# Side-chain swaps in a minibinder against a PhzF family protein

The target is a PhzF family phenazine biosynthesis protein from Pseudomonadota.

Target sequence: VQECGAGLVQIRQEHGRLAFAAPPMLRFGAPTADELDAALRMLGITADEVQAASWIDNGPGWLGIRLASAEQVLALNPARQWPTRMDVGVVGPYARGVGGASPAACEVRAFFSDHQGAIVEDPVTGSLNASLAQWLFATGVMDSDYVAAQGRCLGRDGRIFLTRDGTGQVWVGGTARTHVEGALSGL

Starting binder sequence: PSEYDVLLLALMYMDEPPSEPVWRIVDADDGERYAVVMVPDDDPDEFTVTIYREDGSLFAELEVEVVN

Structure prediction before any mutation:
């Protein structure tokens, strides 16, 4: 057992990419009606569009909301400001896979509050996709490994690969374009 | 943002664990850049990931174990 204050993370290689083990959820379960209503008002949608909602917090405090379709997710136009902290993840399925060689089964969008109360969208969110997968696998909404697409509304093409191994552990991998990289020498 | 958000972004461009010290700049959606430094341990199945905010402050330090 390591004594340092750093987190311990397992990774594995799969199909030419690396994936990390999804951390355990700290909070899960139905939100209150008031909690859900606040999130829906921030998102600008009504309860009749919601298939399911749950806390899926693995640290950031994600509230997960499942919509009926990826198209509904893509159509979201959230409030630009909100008076209370929001960390809301939204997922919706594609009727058919989208995206060439690694077709996505669902679309994911992540909205969170910055320090000034502005609602910001994250183009690729590892923590959210980890807890979404745990939730979707646990409830049987997903019964096999899947690919999530994220970031389309921000001009990105994020692909997140979600797998569940024989022990039930969820693994999170992905692909995207590199902005800047380098190797350290003499470290 | 969570350290897992930054980690995913750094790992997305890698085929295998680092065999030598490397760094990456990662643009997170909170409007901040992170420097991700990965340094192999003496154990080939372990490395340390240190994540710095743009101002140089420590955001997170992770000990990573490669599993099969």
């Amino acid at each position: 057992v390591q004594e340092c204050g750093a987190g311990l993370v397992q990774i594995r290689q799969e199909h030419g990419r690396l994936a990390f083990a999804a951390p355990p959820m700290l909070r899960f379960g139905a939100p209150t009606a008031d909690e859900l209503d606040a999130a829906l008002r921030m998102l600008g949608i009504t309860a009749d569009e919601v298939q399911a909602a749950s806390w899926i917090d693995n640290g950031p405090g994600w509230l997960g909301i499942r919509l009926a379709s990826a198209e509904q997710v893509l159509a979201l136009n959230p409030a630009r400001q909100w008076p209370t902290r929001m960390d809301v993840g939204v997922v919706g399925p594609y009727a058919r896979g989208v995206g060439g060689a690694s077709p996505a089964a669902c679309e994911v969008r992540a909205f969170f509050s910055d320090h000034q109360g502005a609602i910001v969208e994250d183009p690729v969110t590892g923590s959210l996709n980890a807890s979404l997968a745990q939730w979707l696998f646990a409830t049987g909404v997903m019964d096999s490994d899947y690919v999530a697409a994220q970031g389309r509304c921000l001009g990105r093409d994020g692909r997140i690969f979600l797998t569940r191994d024989g022990t039930g552990q969820v693994w999170v991998g992905g692909t995207a374009r590199t902005h800047v990289e380098g190797a350290l020498s003499g470290l | 943002p969570s350290e897992y958000d930054v980690l995913l972004l750094a790992l997305m461009y890698m085929d295998e664990p680092p065999s030598e010290p490397v760094w990456r700049i990662v643009d997170a959606d909170d409007g901040e850049r992170y420097a991700v430094v990965m340094v192999p341990d003496d154990d080939p199945d372990e490395f340390t990931v240190t994540i710095y905010r743009e101002d140089g402050s420590l955001f997170a330090e992770l000990e990573v174990e490669v599993v099969n």

All structures and effects on binding are computed from predicted interfaces, not measured.

## 1. Positions 8, 47 and 61

The first variant has alanine in place of binder Leu8, methionine in place of Phe47 and proline in place of Glu61. Helical Leu8 rests on target Phe20, Gly126, Val172 and Gly173, Phe47 touches target Ile11, and Glu61 pairs its backbone with target Gly7.

Here the swaps lower predicted binding, and the starting design remains the parent. No reliable pose emerges. Alanine may underfill the Leu8 site, and proline lacks a backbone NH for strand pairing, but neither effect is isolated.

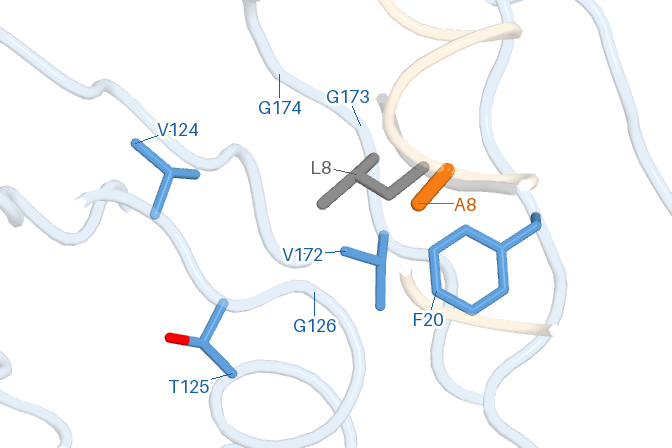
Alanine in place of Leu8 near target Phe20, Gly126 and Val172, with the old side chain gray, the new one orange and target residues blue. Throughout, dashed lines are the polar contacts of just the one model drawn; the text counts only contacts that most of the models share.

## 2. Positions 4, 14, 15 and 29

The binder takes valine in place of Tyr4, phenylalanine in place of Met14, tyrosine in place of Asp15 and glutamate in place of Asp29. On the target, Tyr4 touches Val9, Phe20, Pro23 and Ser127, Met14 touches Leu18, Asp15 makes a backbone hydrogen bond to Gln13, and Asp29 lies beside Asp122 and Pro123.

With these swaps introduced, predicted affinity falls sharply, and the parent stays. The binder's placement is uncertain. Losing the broad tyrosine ring is one plausible cause.

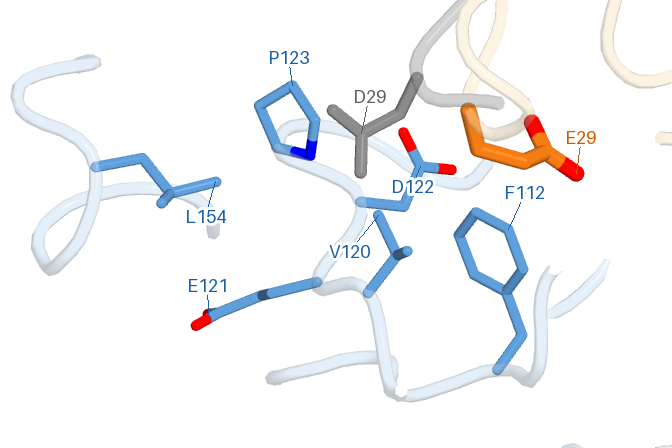
Glutamate in place of Asp29 near target Phe112, Asp122 and Pro123.

## 3. Positions 13, 14 and 23

This variant carries tryptophan in place of binder Tyr13, serine in place of Met14 and tyrosine in place of Trp23. The old residues touch, respectively, target Ala176 through Thr178, Leu18, and Val180, Gly182 and Leu184.

Next to the parent, it is predicted to bind about equally well and is not adopted. Trp13 adds a hydrogen bond to target His179, Ser14 still reaches target Leu18, and Tyr23 loses target Val180. These changes may offset one another or matter little.

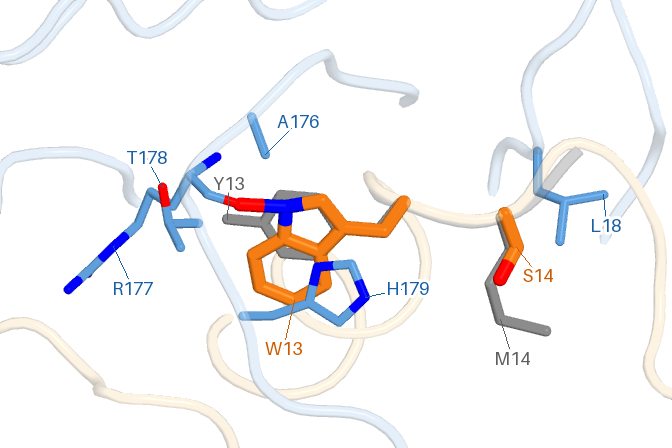
Tryptophan in place of Tyr13 and serine in place of Met14, with target Leu18 and Ala176 through His179.

## 4. Positions 5, 8, 62 and 63

The binder receives glutamate in place of Asp5, methionine in place of Leu8 and of Leu62, and arginine in place of Glu63. Asp5 hydrogen-bonds to target Gly126 and Ser127, and Leu8 sits against target Phe20. On the binder's fourth strand, Leu62 touches target Val9 and Glu63 pairs with target Gly7 and Val9.

Following the swaps, the complex is predicted to be less stable, so the parent stays. Glu5 keeps the hydrogen bonds, but Met8 loses target Val172 and Gly173, Met62 only grazes the target, and Arg63 loses the Gly7 pairing. Looser contact along both helix and strand may be responsible.

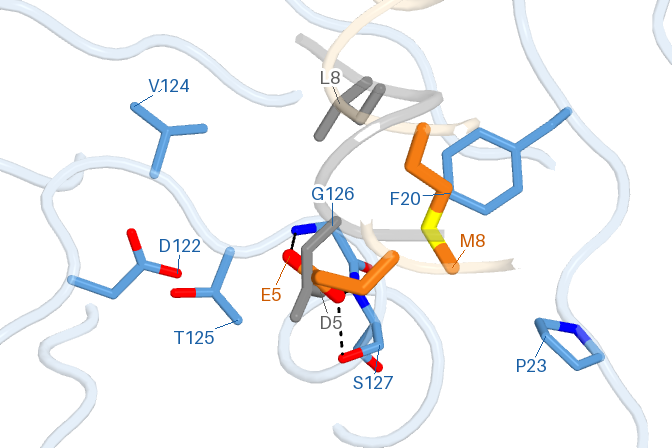
Glutamate in place of Asp5 and methionine in place of Leu8, with target Phe20, Gly126 and Ser127.

## 5. Position 12

The only swap is glutamine in place of binder Met12, a helix residue lying against target Val124, Gly174, Thr175 and Ala176.

Glutamine appears detrimental to predicted binding and is dropped. It hydrogen-bonds to the backbone of target Thr175 and Ala176 but loses Val124. The new bonds probably do not repay the lost nonpolar contact and the cost of stripping water from an amide.

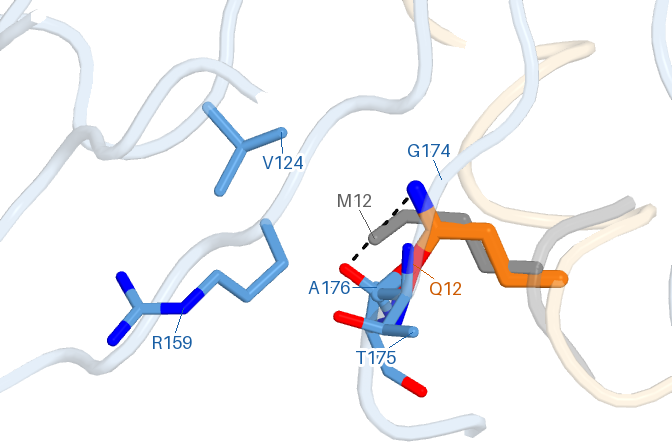
Glutamine in place of Met12 near target Val124, Thr175 and Ala176.

## 6. Position 16

This variant has tryptophan in place of binder Glu16, a loop residue that only brushes target Gln13 and Leu18.

The variant is predicted to bind worse and is set aside. It yields no dependable pose, and the faint original contacts do not explain the loss.

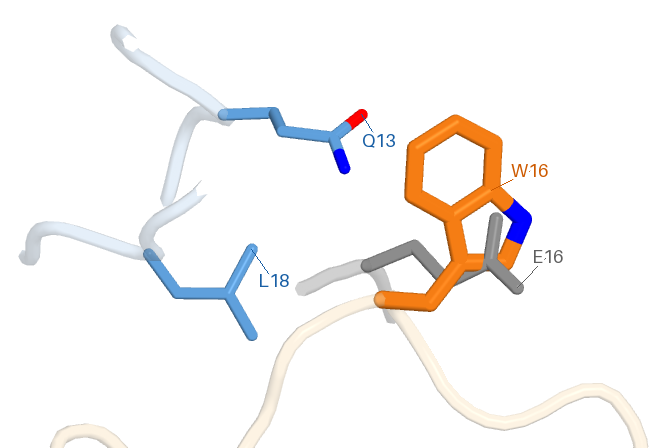
Tryptophan in place of Glu16 near target Gln13 and Leu18.

## 7. Positions 8, 13 and 63

The binder takes tyrosine in place of Leu8 and tryptophan in place of both Tyr13 and Glu63. These residues meet the target around Phe20, Ala176 and Gly7, respectively.

Here the swaps reduce predicted binding, and the parent stays. Tyr8 trades target Val172 and Gly173 for Val124 and Gly174, while Trp13 shifts to target Ala183. Trp63 keeps the strand pairing and touches target Leu8. Since Trp13 is tolerated in variant 3, the ring at position 8 may be displacing the helix.

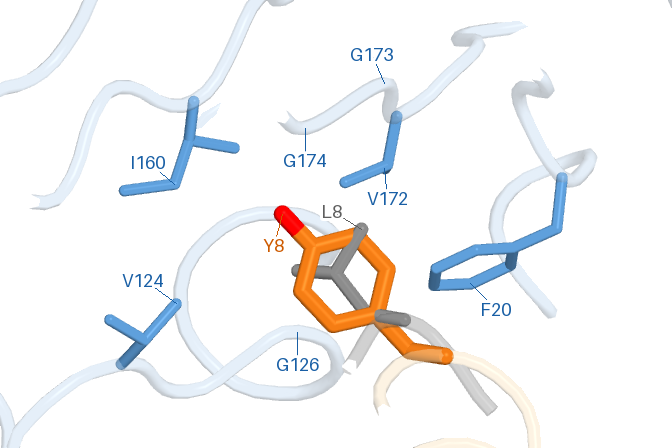
Tyrosine in place of Leu8 near target Phe20, Val124 and Gly174.

## 8. Position 61

The single swap is arginine in place of binder Glu61, whose backbone pairs with target Gly7.

With arginine introduced, predicted affinity rises, and this variant becomes the parent. Arg61 forms a salt bridge with target Glu3, and farther along the strand, binder Glu65 gains a hydrogen bond to target Gln10. A positive charge likely suits the acidic neighbor better than a negative one.

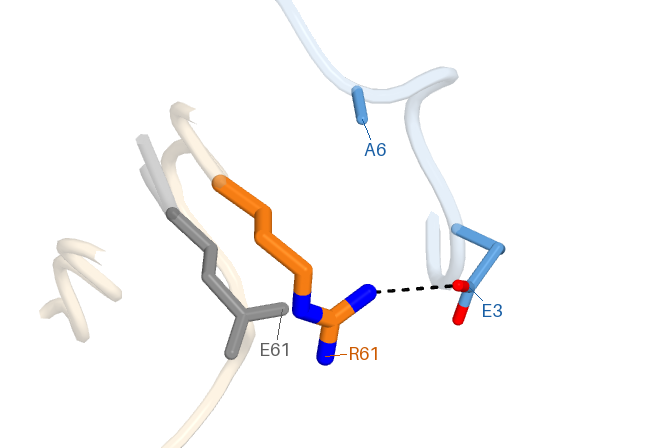
Arginine in place of Glu61 near target Glu3 and Ala6.

## 9. Positions 11, 58 and 61

This variant has valine in place of binder Leu11, isoleucine in place of Leu58 and leucine in place of Arg61. Helical Leu11 rests on target Leu18, Leu58 skims target Glu3 and Cys4, and Arg61 makes the salt bridge.

Next to the parent, it is predicted to bind far worse and is discarded. No convincing pose results. Leucine cannot form the salt bridge, and valine is shorter and less suited to a helix, so either could contribute.

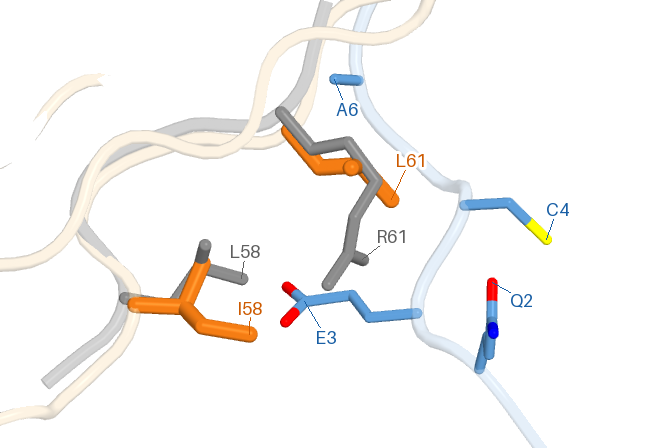
Leucine in place of Arg61 and isoleucine in place of Leu58, with target Glu3, Cys4 and Ala6.

## 10. Positions 8, 61 and 63

The binder receives glycine in place of Leu8, glutamate in place of Arg61 and arginine in place of Glu63. Leu8 sits against target Phe20, Arg61 bridges to target Glu3, and Glu63 pairs with target Gly7 and Val9 while touching target Leu8.

Following the swaps, the complex is predicted to be much less stable, and the parent stays. The pose is unresolved. Removing the leucine side chain while undoing the favorable charge reversal probably weakens two sites at once.

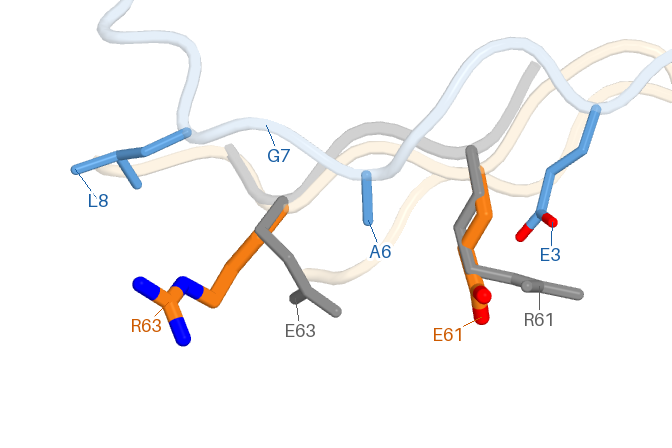
Arginine in place of Glu63 and glutamate in place of Arg61, with target Glu3, Gly7 and Leu8.

## 11. Position 29

This variant has alanine in place of binder Asp29, a loop residue touching target Pro123 near the like-charged Asp122.

Alanine appears beneficial to predicted binding, and the variant becomes the parent. Ala29 settles against target Phe112 and Asp122, probably because a small neutral side chain escapes the repulsion.

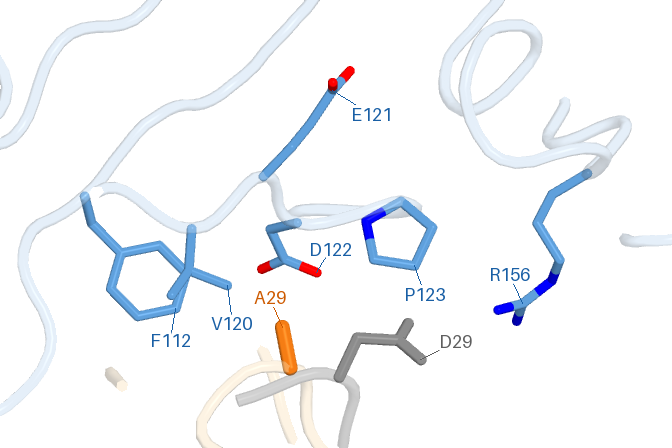
Alanine in place of Asp29 near target Phe112, Asp122 and Pro123.

## 12. Position 11

The sole swap is asparagine in place of binder Leu11, which contacts target Leu18.

The variant is predicted to bind far worse and is dropped. It has no trustworthy pose. As with valine in variant 9, a shorter residue that favors helices less may fail here, and the amide is also poorly matched to a leucine neighbor.

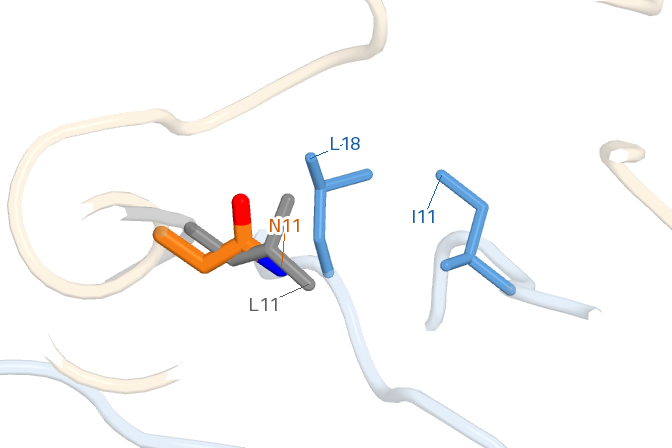
Asparagine in place of binder Leu11 near target Ile11 and Leu18.

## 13. Positions 6, 15, 63 and 64

The binder takes isoleucine in place of both Val6 and Val64, glutamate in place of Asp15 and histidine in place of Glu63. Val6 has no lasting target contact, Asp15 bonds to target Gln13, Glu63 pairs with target Gly7 and Val9, and Val64 touches target Ile11.

Here the swaps raise predicted binding, and all are carried forward. Glu15 adds contact with target Gly16, His63 preserves the pairing, and Ile64 reaches target Val9 as well as Ile11. Ile6 stays clear of the target. Fuller strand packing may help, though no swap can be credited individually.

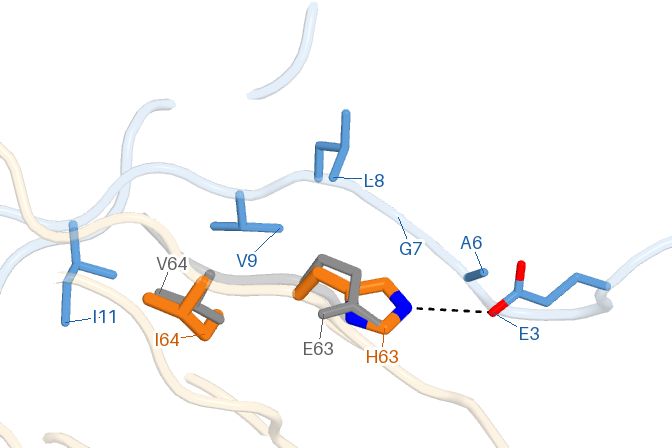
Histidine in place of Glu63 and isoleucine in place of Val64, with target Gly7, Leu8, Val9 and Ile11.

## 14. Position 8

This variant has glycine in place of binder Leu8, which in this parent touches target Phe20, Gly126 and Gly173.

With glycine introduced, predicted affinity falls steeply, and the parent stays. Gly8 scarcely reaches Phe20, binder Leu9 loses target Val124, and binder Met12 loses target Gly174. Leucine seems to seat the surrounding helix, consistent with the losses in every variant that replaces it.

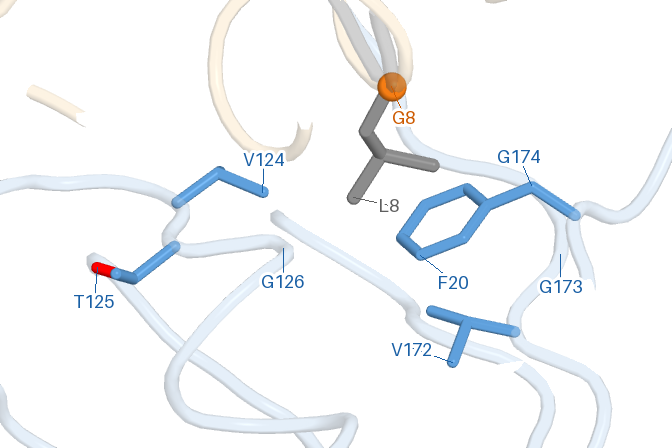
Glycine in place of Leu8 near target Phe20, Val124, Gly126 and Gly174.

## 15. Positions 10, 22 and 23

The binder receives leucine in place of Ala10, aspartate in place of Val22 and glutamate in place of Trp23. None of these holds a persistent target contact in the current parent.

Next to the parent, the variant is predicted to bind better and is adopted. The new residues also make no steady contact, but binder Leu8 regains target Val172 and binder Leu11 reaches target Phe20. Any benefit is presumably indirect, and the contacts do not reveal its source.

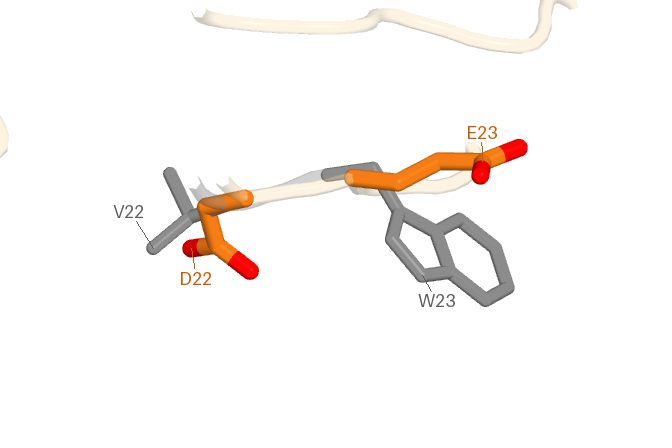
Glutamate in place of Trp23 and aspartate in place of Val22, with no target residue close enough to draw.

## What the predictions favor

Variant 15 is the best design overall, with a confidently modelled interface and far better predicted binding than the start. It combines the swaps from variants 8, 11, 13 and 15.

Final binder sequence: PSEYDILLLLLMYMEEPPSEPDERIVDAADGERYAVVMVPDDDPDEFTVTIYREDGSLFARLHIEVVN

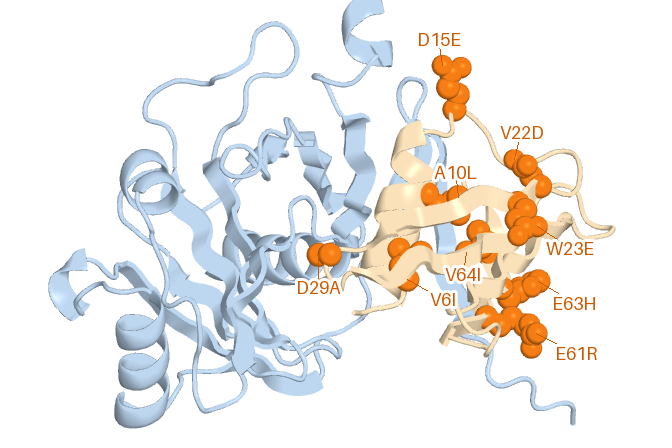
The final complex, with the target pale blue, the binder pale orange and side chains that differ from the start as orange spheres.

The predictions favor a binder helix with nonpolar side chains facing the target: leucine at 8 against Phe20 and Val172, leucine at 11 against Leu18 and Phe20, and methionine at 12 against Val124. Binder Tyr4 and Asp5 supply ring packing and hydrogen bonds around target Ser127, though neither is tested alone.

Binder residues 61 to 67 form the other main contact, pairing with target Gly7 through Ile11, with nonpolar side chains at 62, 64 and 66. Arginine is favored at 61, although its salt bridge is absent from the final model. Small, neutral alanine is favored at 29, beside target Asp122.

The predictions argue against shrinking binder Leu8, placing polar amides at 11 or 12, putting tryptophan at 16, and keeping acidic side chains at 29 or 61.